# Substitutions in a nanobody against a DNA-binding phage protein

Target, a DNA-binding phage protein: MTLPDNYRRVLELIPTGSERPITNREIQRITGLSERAIREIVQRLTVSYKIPIGNVRGHNPGYYFPTNDAERFQGMIELDKQVTEEQKRLEVIKYGNLNEQDKYLKGGLV

Starting nanobody (VHH): EVQLVESGGGQVETGGSLRLSCQASGSVDEILHEAWFRQRPGKEREFVATIRPKDGSTTYGSSVKGRFTISRDNAKSTVYLQMNSLKPEDTAVYYCYAITLDDESWGQGTQVTVSS

Co-folded model of the target and the binder:
Amino acid sequence: MTLPDNYRRVLELIPTGSERPITNREIQRITGLSERAIREIVQRLTVSYKIPIGNVRGHNPGYYFPTNDAERFQGMIELDKQVTEEQKRLEVIKYGNLNEQDKYLKGGLV
Amino acid sequence: EVQLVESGGGQVETGGSLRLSCQASGSVDEILHEAWFRQRPGKEREFVATIRPKDGSTTYGSSVKGRFTISRDNAKSTVYLQMNSLKPEDTAVYYCYAITLDDESWGQGTQVTVSS
């Protein structure tokens, strides 16, 4: 199965192991792709091509290929945090009190 | 914040079984994952197994798959590690681990020794 050229260019830059991940910004610098395009490519590489790609945040952020069970677990946890945050947002949209913003825009209880 | 207390470690012969327990307290409803890690003598801490409290889904490290089973009693906020077909290579300090959106917590560890 062949990859589209931009997918291959991004995939080739992703390092093995979580010690020195590659940032979205560095991929932008090398490829000329936008931040959004790179995120979409990584998502498709993971979902459509089944390539495990971790993404760490914080001090040493960026993409990497997991090499062991601990690195796989790390990537899983980071993604599950994102899913949990989006599920909480969805619950508020589905069930939250309409006009709740009025507590903050029109003054709250004393 | 989550506090974790492991128990159930001990000495067992090769081929034997042992069950570890980890009781969580504090902000237990905020736990996204609970896991077991171990540190074998002279080695770095390694992943053993994890469970997601919300749906009970589990993932195992390659060295223990098929021999160990992680489970959770949600009412007691307690995670178990059933260890079967134990080998000398399973000798380690086993640590319970929990993670929330904001925090991670480790237990103090419990020693498992598998003799030949």

The site was a helical surface running from target D69 to E91. Numbering is sequential along each chain and follows no antibody scheme. At one end, target F73 was surrounded by binder A35, F37, F47, T50 and Y97, while binder S62 hydrogen-bonded to target D69. In the middle, target D80 formed a hydrogen bond with binder H33 and a salt bridge with binder R52. Further along, binder L32 and L101 rested against target K81 and T84.

Every structure and binding outcome described here was computed, not measured. Each round altered the best nanobody so far, called the reference.

## Round 1: T50→I + L101→N

T50 in CDR2 touched target F73, and L101 in CDR3 lay against target K81 and T84. The pair was predicted to be very harmful. No reliable binding pose emerged, and the damage could not be assigned to either substitution.

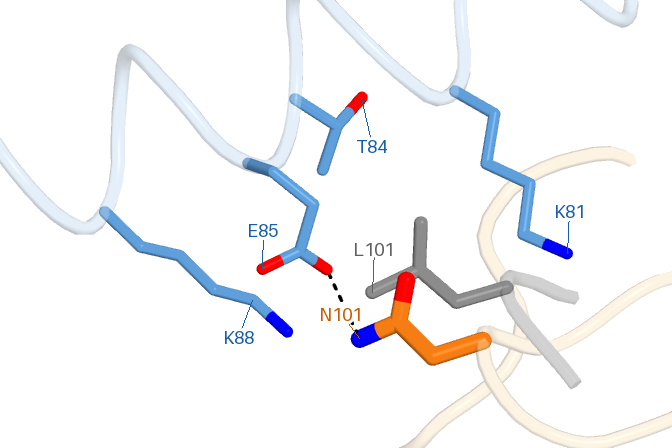
L101→N, with the old side chain in gray, the new one in orange, and target K81, T84, E85 and K88 in blue. These views use one predicted model apiece and draw its polar contacts as dashes; only those that persist from model to model count as bonds in the text.

## Round 2: K54→L + L101→V

K54 in CDR2 only grazed target Q87, while L101 covered target K81 and T84. This variant came out far behind in the prediction, without a dependable pose. Position 101 had more contact to lose, making it the likelier cause.

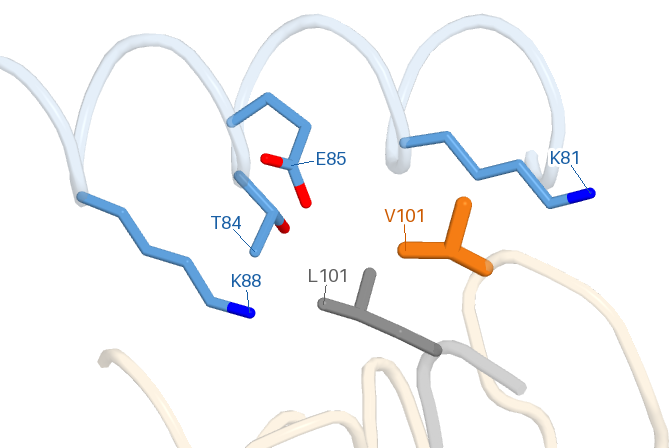
L101→V beside target K81, T84, E85 and K88.

## Round 3: L101→V

Here only the leucine against target K81 and T84 changed. That alone was predicted to be very harmful, and the nanobody could not be placed with confidence. Valine is also hydrophobic, but it is shorter and branches nearer the backbone, so it probably lacked the necessary reach.

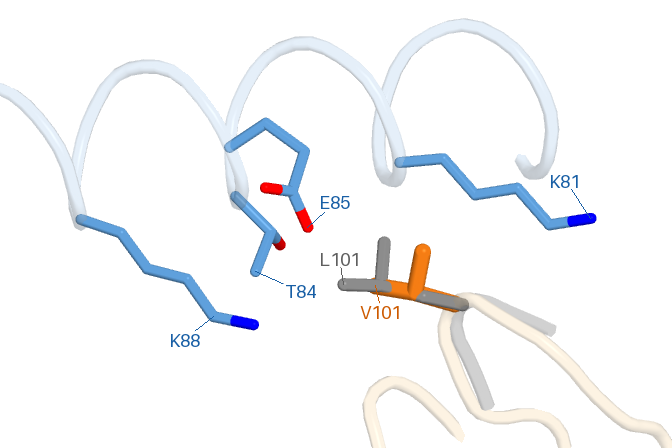
L101→V with target K81, T84, E85 and K88.

## Round 4: H33→A

H33 in CDR1 contacted target M76 and I77 and hydrogen-bonded to target D80. Alanine fell far behind in the prediction, leaving no trustworthy complex. A methyl group can neither fill the same space nor donate a hydrogen bond, and either loss may have mattered.

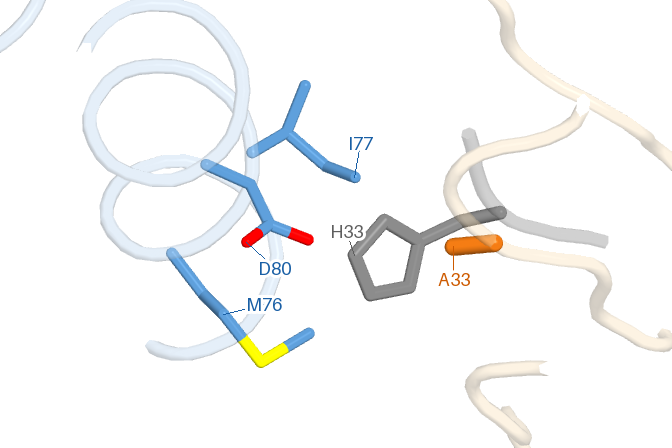
H33→A near target M76, I77 and D80.

## Round 5: T50→M + R52→Q

Within CDR2, T50 bordered target F73 and R52 paired with target D80. The prediction put this variant far behind, with its pose unresolved. Neutral glutamine cannot form a salt bridge, a plausible cause, although the larger methionine may have contributed.

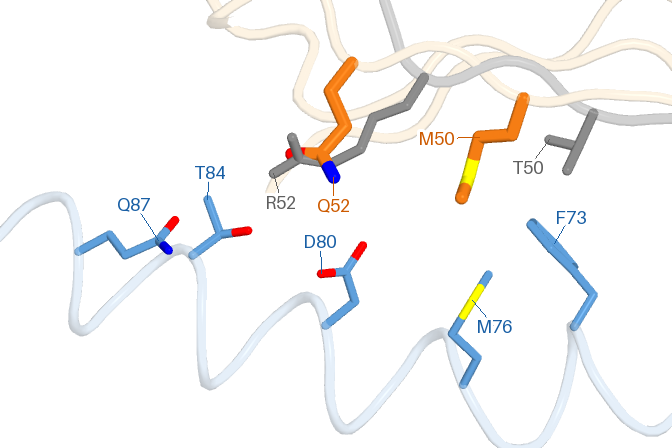
T50→M + R52→Q with target F73, M76, D80, T84 and Q87.

## Round 6: H33→P + A35→Y

H33 met target M76, I77 and D80, and its CDR1 neighbor A35 sat against target F73. Replacing both was predicted to be severely harmful, and no convincing pose remained. Proline removed a hydrogen-bond donor and may have strained the backbone, while tyrosine may have crowded the target's ring.

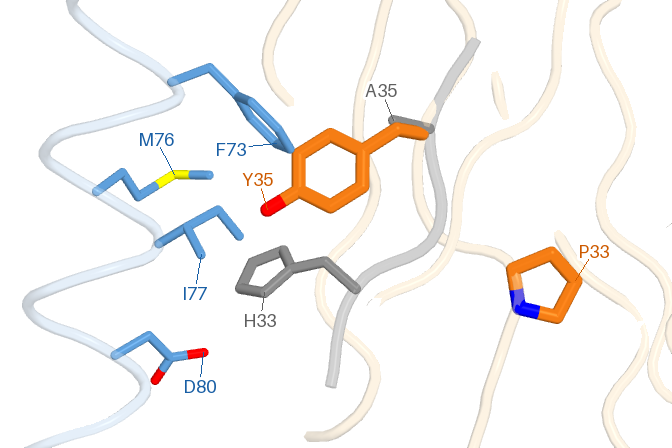
H33→P + A35→Y laid onto the earlier design's pose, with target F73, M76, I77 and D80.

## Round 7: T59→N + L101→P

T59 in CDR2 brushed target M76, and L101 leaned on target K81 and T84. The variant finished far behind in the prediction and had no settled placement. Proline's short, rigid ring may have cost reach or bent CDR3, though its effect was not isolated.

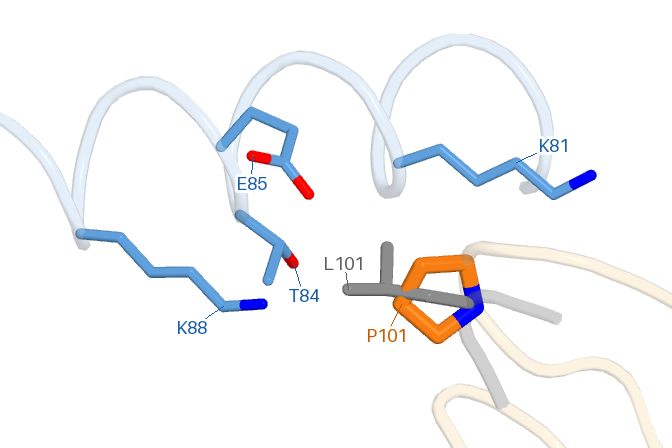
L101→P next to target K81, T84, E85 and K88.

## Round 8: I99→Y + L101→Q

In CDR3, I99 touched target I77 and K81, and L101 touched target K81 and T84. This pair came out ahead in the prediction and became the reference.

Y99 kept the isoleucine's partners, extended to target F73 and D80, and hydrogen-bonded to D80. Q101 made backbone-mediated hydrogen bonds with target K81 and also bonded to target E85. Meanwhile, binder H33 lost its contact with target I77 and its bond to D80. Both new side chains combine reach with a polar tip, which probably suited a surface where hydrophobic and charged residues adjoin.

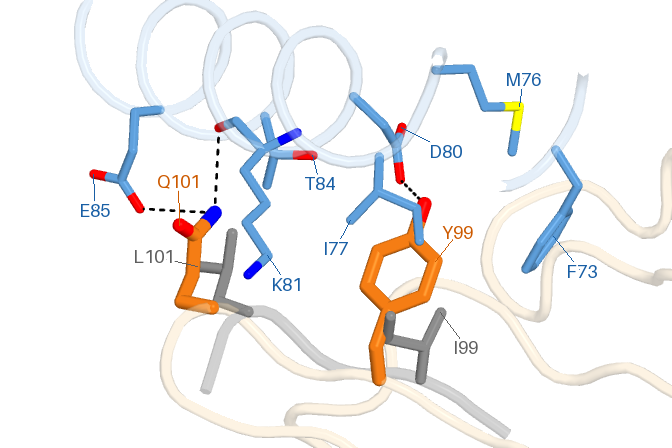
I99→Y + L101→Q with target F73, I77, D80, K81, T84 and E85.

## Round 9: A35→L + T100→D

A35 flanked target F73, whereas T100 in CDR3 made only glancing contact with target K81. The combination was predicted to be very harmful and yielded no reliable pose. As in round 6, bulk at position 35 may have obstructed target F73, but neither round tested that alone.

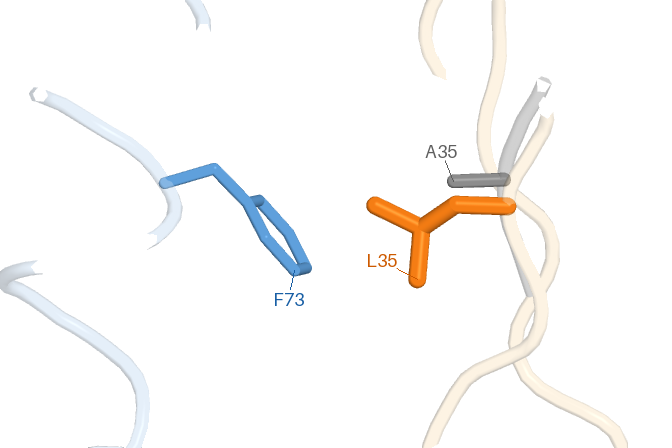
A35→L beside target F73.

## Round 10: L32→I + K54→F

L32 in CDR1 rested on target K81 and T84, and K54 by now hydrogen-bonded to target Q87. Together the substitutions were predicted to be helpful, and both were carried forward.

I32 kept the same partners, and F54 lay against target Q87. Binder H33 regained its bond to target D80, and binder R52 added hydrogen bonds to target T84 and Q87. The benefit may therefore have come partly from better seating of neighboring residues.

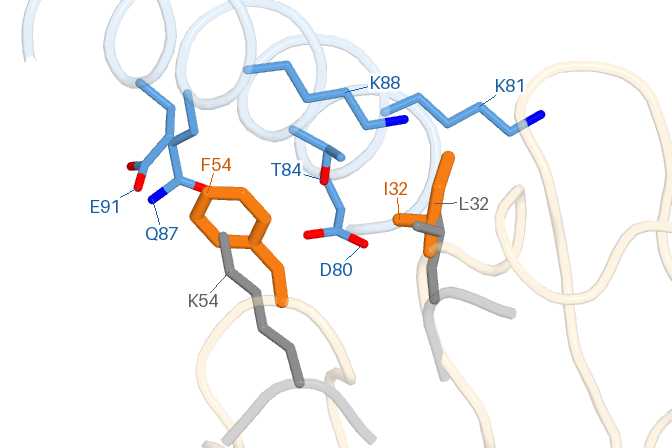
L32→I + K54→F with target D80, K81, T84, Q87, K88 and E91.

## Round 11: Y99→I

Y99 contacted target F73, I77 and K81 and hydrogen-bonded to target D80. Restoring isoleucine left the design behind in the prediction. I99 reached only target I77, and added contacts from binder H33 to target F73 and D80 apparently did not compensate. This reversal isolated a contribution from the tyrosine introduced in round 8.

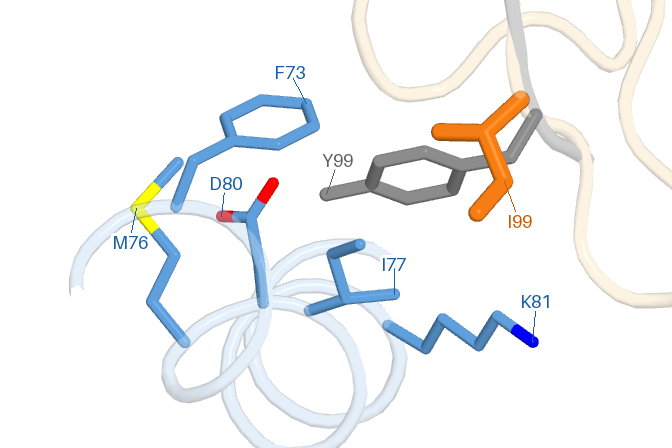
Y99→I among target F73, M76, I77, D80 and K81.

## Round 12: F54→Y + Y99→A

F54 touched target Q87, while Y99 spanned target F73, I77, D80 and K81. The double substitution came out far behind in the prediction. Y54 retained its contact and added a hydrogen bond to target E91, but A99 kept only target I77. Losing the ring at 99 probably outweighed any gain at the edge of the site.

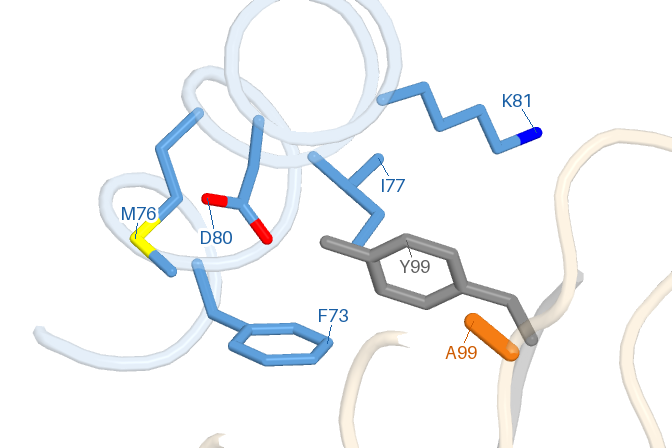
Y99→A with target F73, M76, I77, D80 and K81.

## Round 13: Y97→L + Y99→V

Both CDR3 tyrosines touched target F73, and Y99 also engaged target I77, D80 and K81. Aliphatic replacements were predicted to be harmful. L97 still met target F73, whereas V99 held only target I77. The resemblance to round 11 suggested that position 99 accounted for much of the loss.

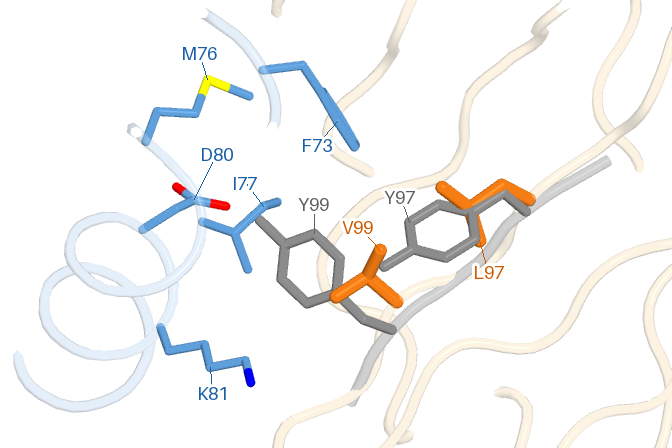
Y97→L + Y99→V near target F73, M76, I77, D80 and K81.

## Round 14: Y97→G + Y99→F

Y97 bordered target F73, and Y99 lay across target F73, I77 and K81 while bonding to D80. In the prediction, this variant landed far behind. G97 made no lasting target contact, and F99 touched target F73 and I77 without the hydrogen bond. Glycine probably opened one wall around target F73 and may have loosened the backbone.

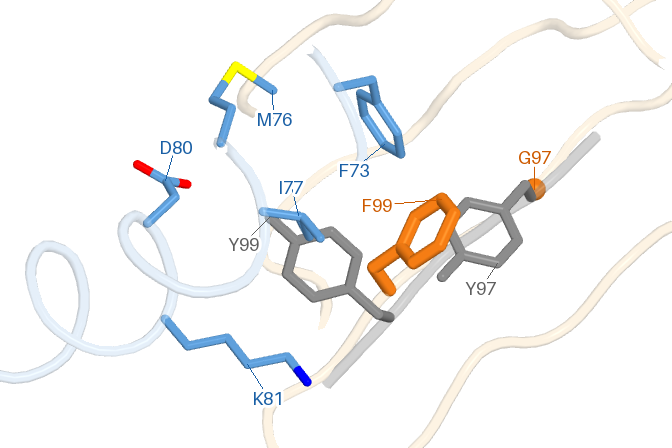
Y97→G + Y99→F with target F73, M76, I77, D80 and K81.

## Round 15: Y99→F

This substitution removed only the hydroxyl from Y99, a hydrogen-bond partner of target D80. It was predicted to be harmful. F99 still contacted target F73, I77 and K81, which pointed to the missing bond as the cause. The larger loss in round 14 implied that Y97→G had carried its own cost.

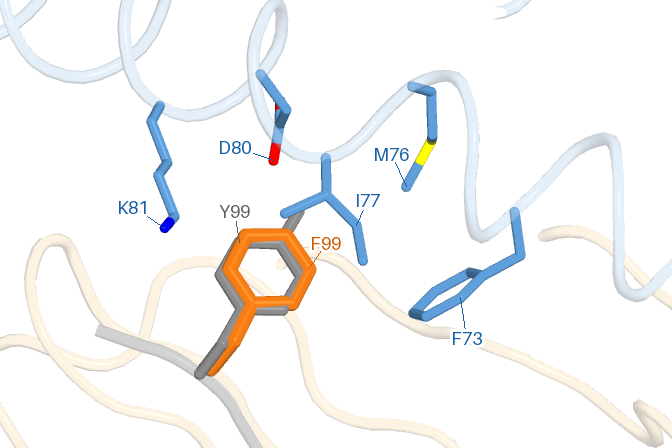
Y99→F beside target F73, M76, I77, D80 and K81.

## Round 16: I32→L + Y99→L

I32 sat against target K81 and T84, and Y99 engaged target F73, I77, D80 and K81. The two leucines came out far behind in the prediction, with no credible pose. Losing the tyrosine probably hurt, but the contacts did not explain why this was more severe than round 11.

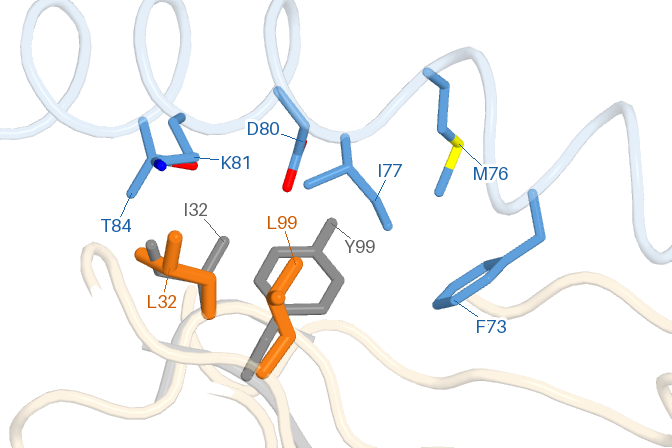
I32→L + Y99→L with target F73, I77, D80, K81 and T84.

## Round 17: R52→T

R52 formed a salt bridge with target D80 and hydrogen bonds with target T84 and Q87. Threonine was predicted to be very harmful. T52 had no persistent contact with the target, and binder F54 lost touch with target Q87. Arginine's length and charged tip apparently anchored this side of the interface.

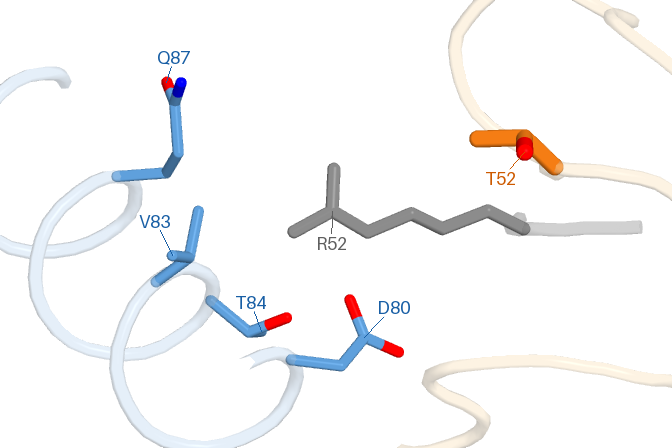
R52→T near target D80, V83, T84 and Q87.

## Round 18: H33→R

H33 touched target M76 and hydrogen-bonded to target D80. Arginine came out ahead in the prediction, giving a new reference. R33 contacted target F73 and M76 and formed a salt bridge with D80, while binder S62 regained a hydrogen bond to target D69. Unlike alanine or proline, arginine could stretch along the hydrophobic patch and bring a positive charge to the aspartate, which likely explained the gain.

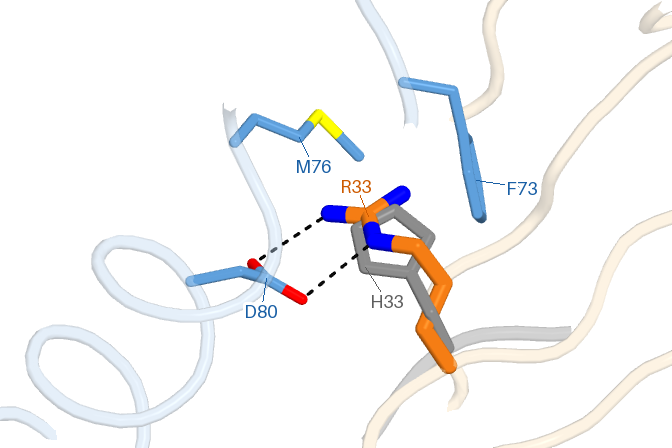
H33→R with target F73, M76 and D80.

## What this target wants from a binder

The best design overall carried L32→I + H33→R + K54→F + I99→Y + L101→Q. It came out far ahead of the starting nanobody in the prediction, with a confidently modelled interface.

Final sequence: EVQLVESGGGQVETGGSLRLSCQASGSVDEIIREAWFRQRPGKEREFVATIRPFDGSTTYGSSVKGRFTISRDNAKSTVYLQMNSLKPEDTAVYYCYAYTQDDESWGQGTQVTVSS

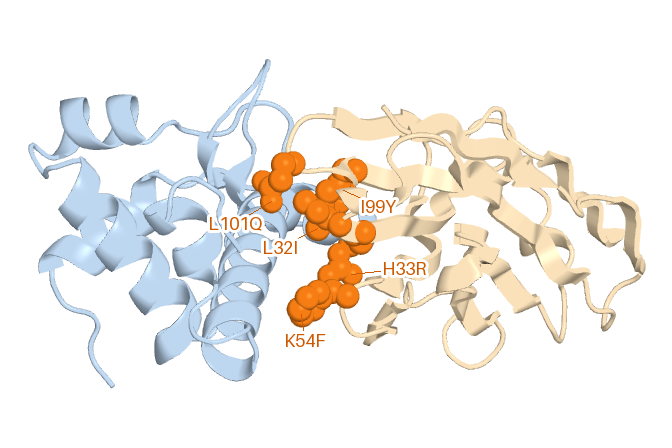
The whole final complex, with the target in pale blue, the binder in pale orange, and side chains that differ from the start as orange spheres.

The predictions favored surrounding target D80 with long, complementary side chains: arginines at binder positions 33 and 52, and a tyrosine at 99 supplying both a ring and a hydroxyl. Single substitutions supported each choice. Around target F73, they favored keeping binder Y97 and probably a small residue at 35, alongside the untested framework aromatics F37 and F47.

Near target K81, binder position 101 appeared to need the reach of leucine or glutamine. Binder I32 and F54, facing the target stretch from K81 to Q87, were favored as a pair. The predictions argued against shortening binder positions 33, 52, 99 or 101, stripping the side chain from 97, or giving up a polar bond to target D80, even when the surrounding hydrophobic contacts survived.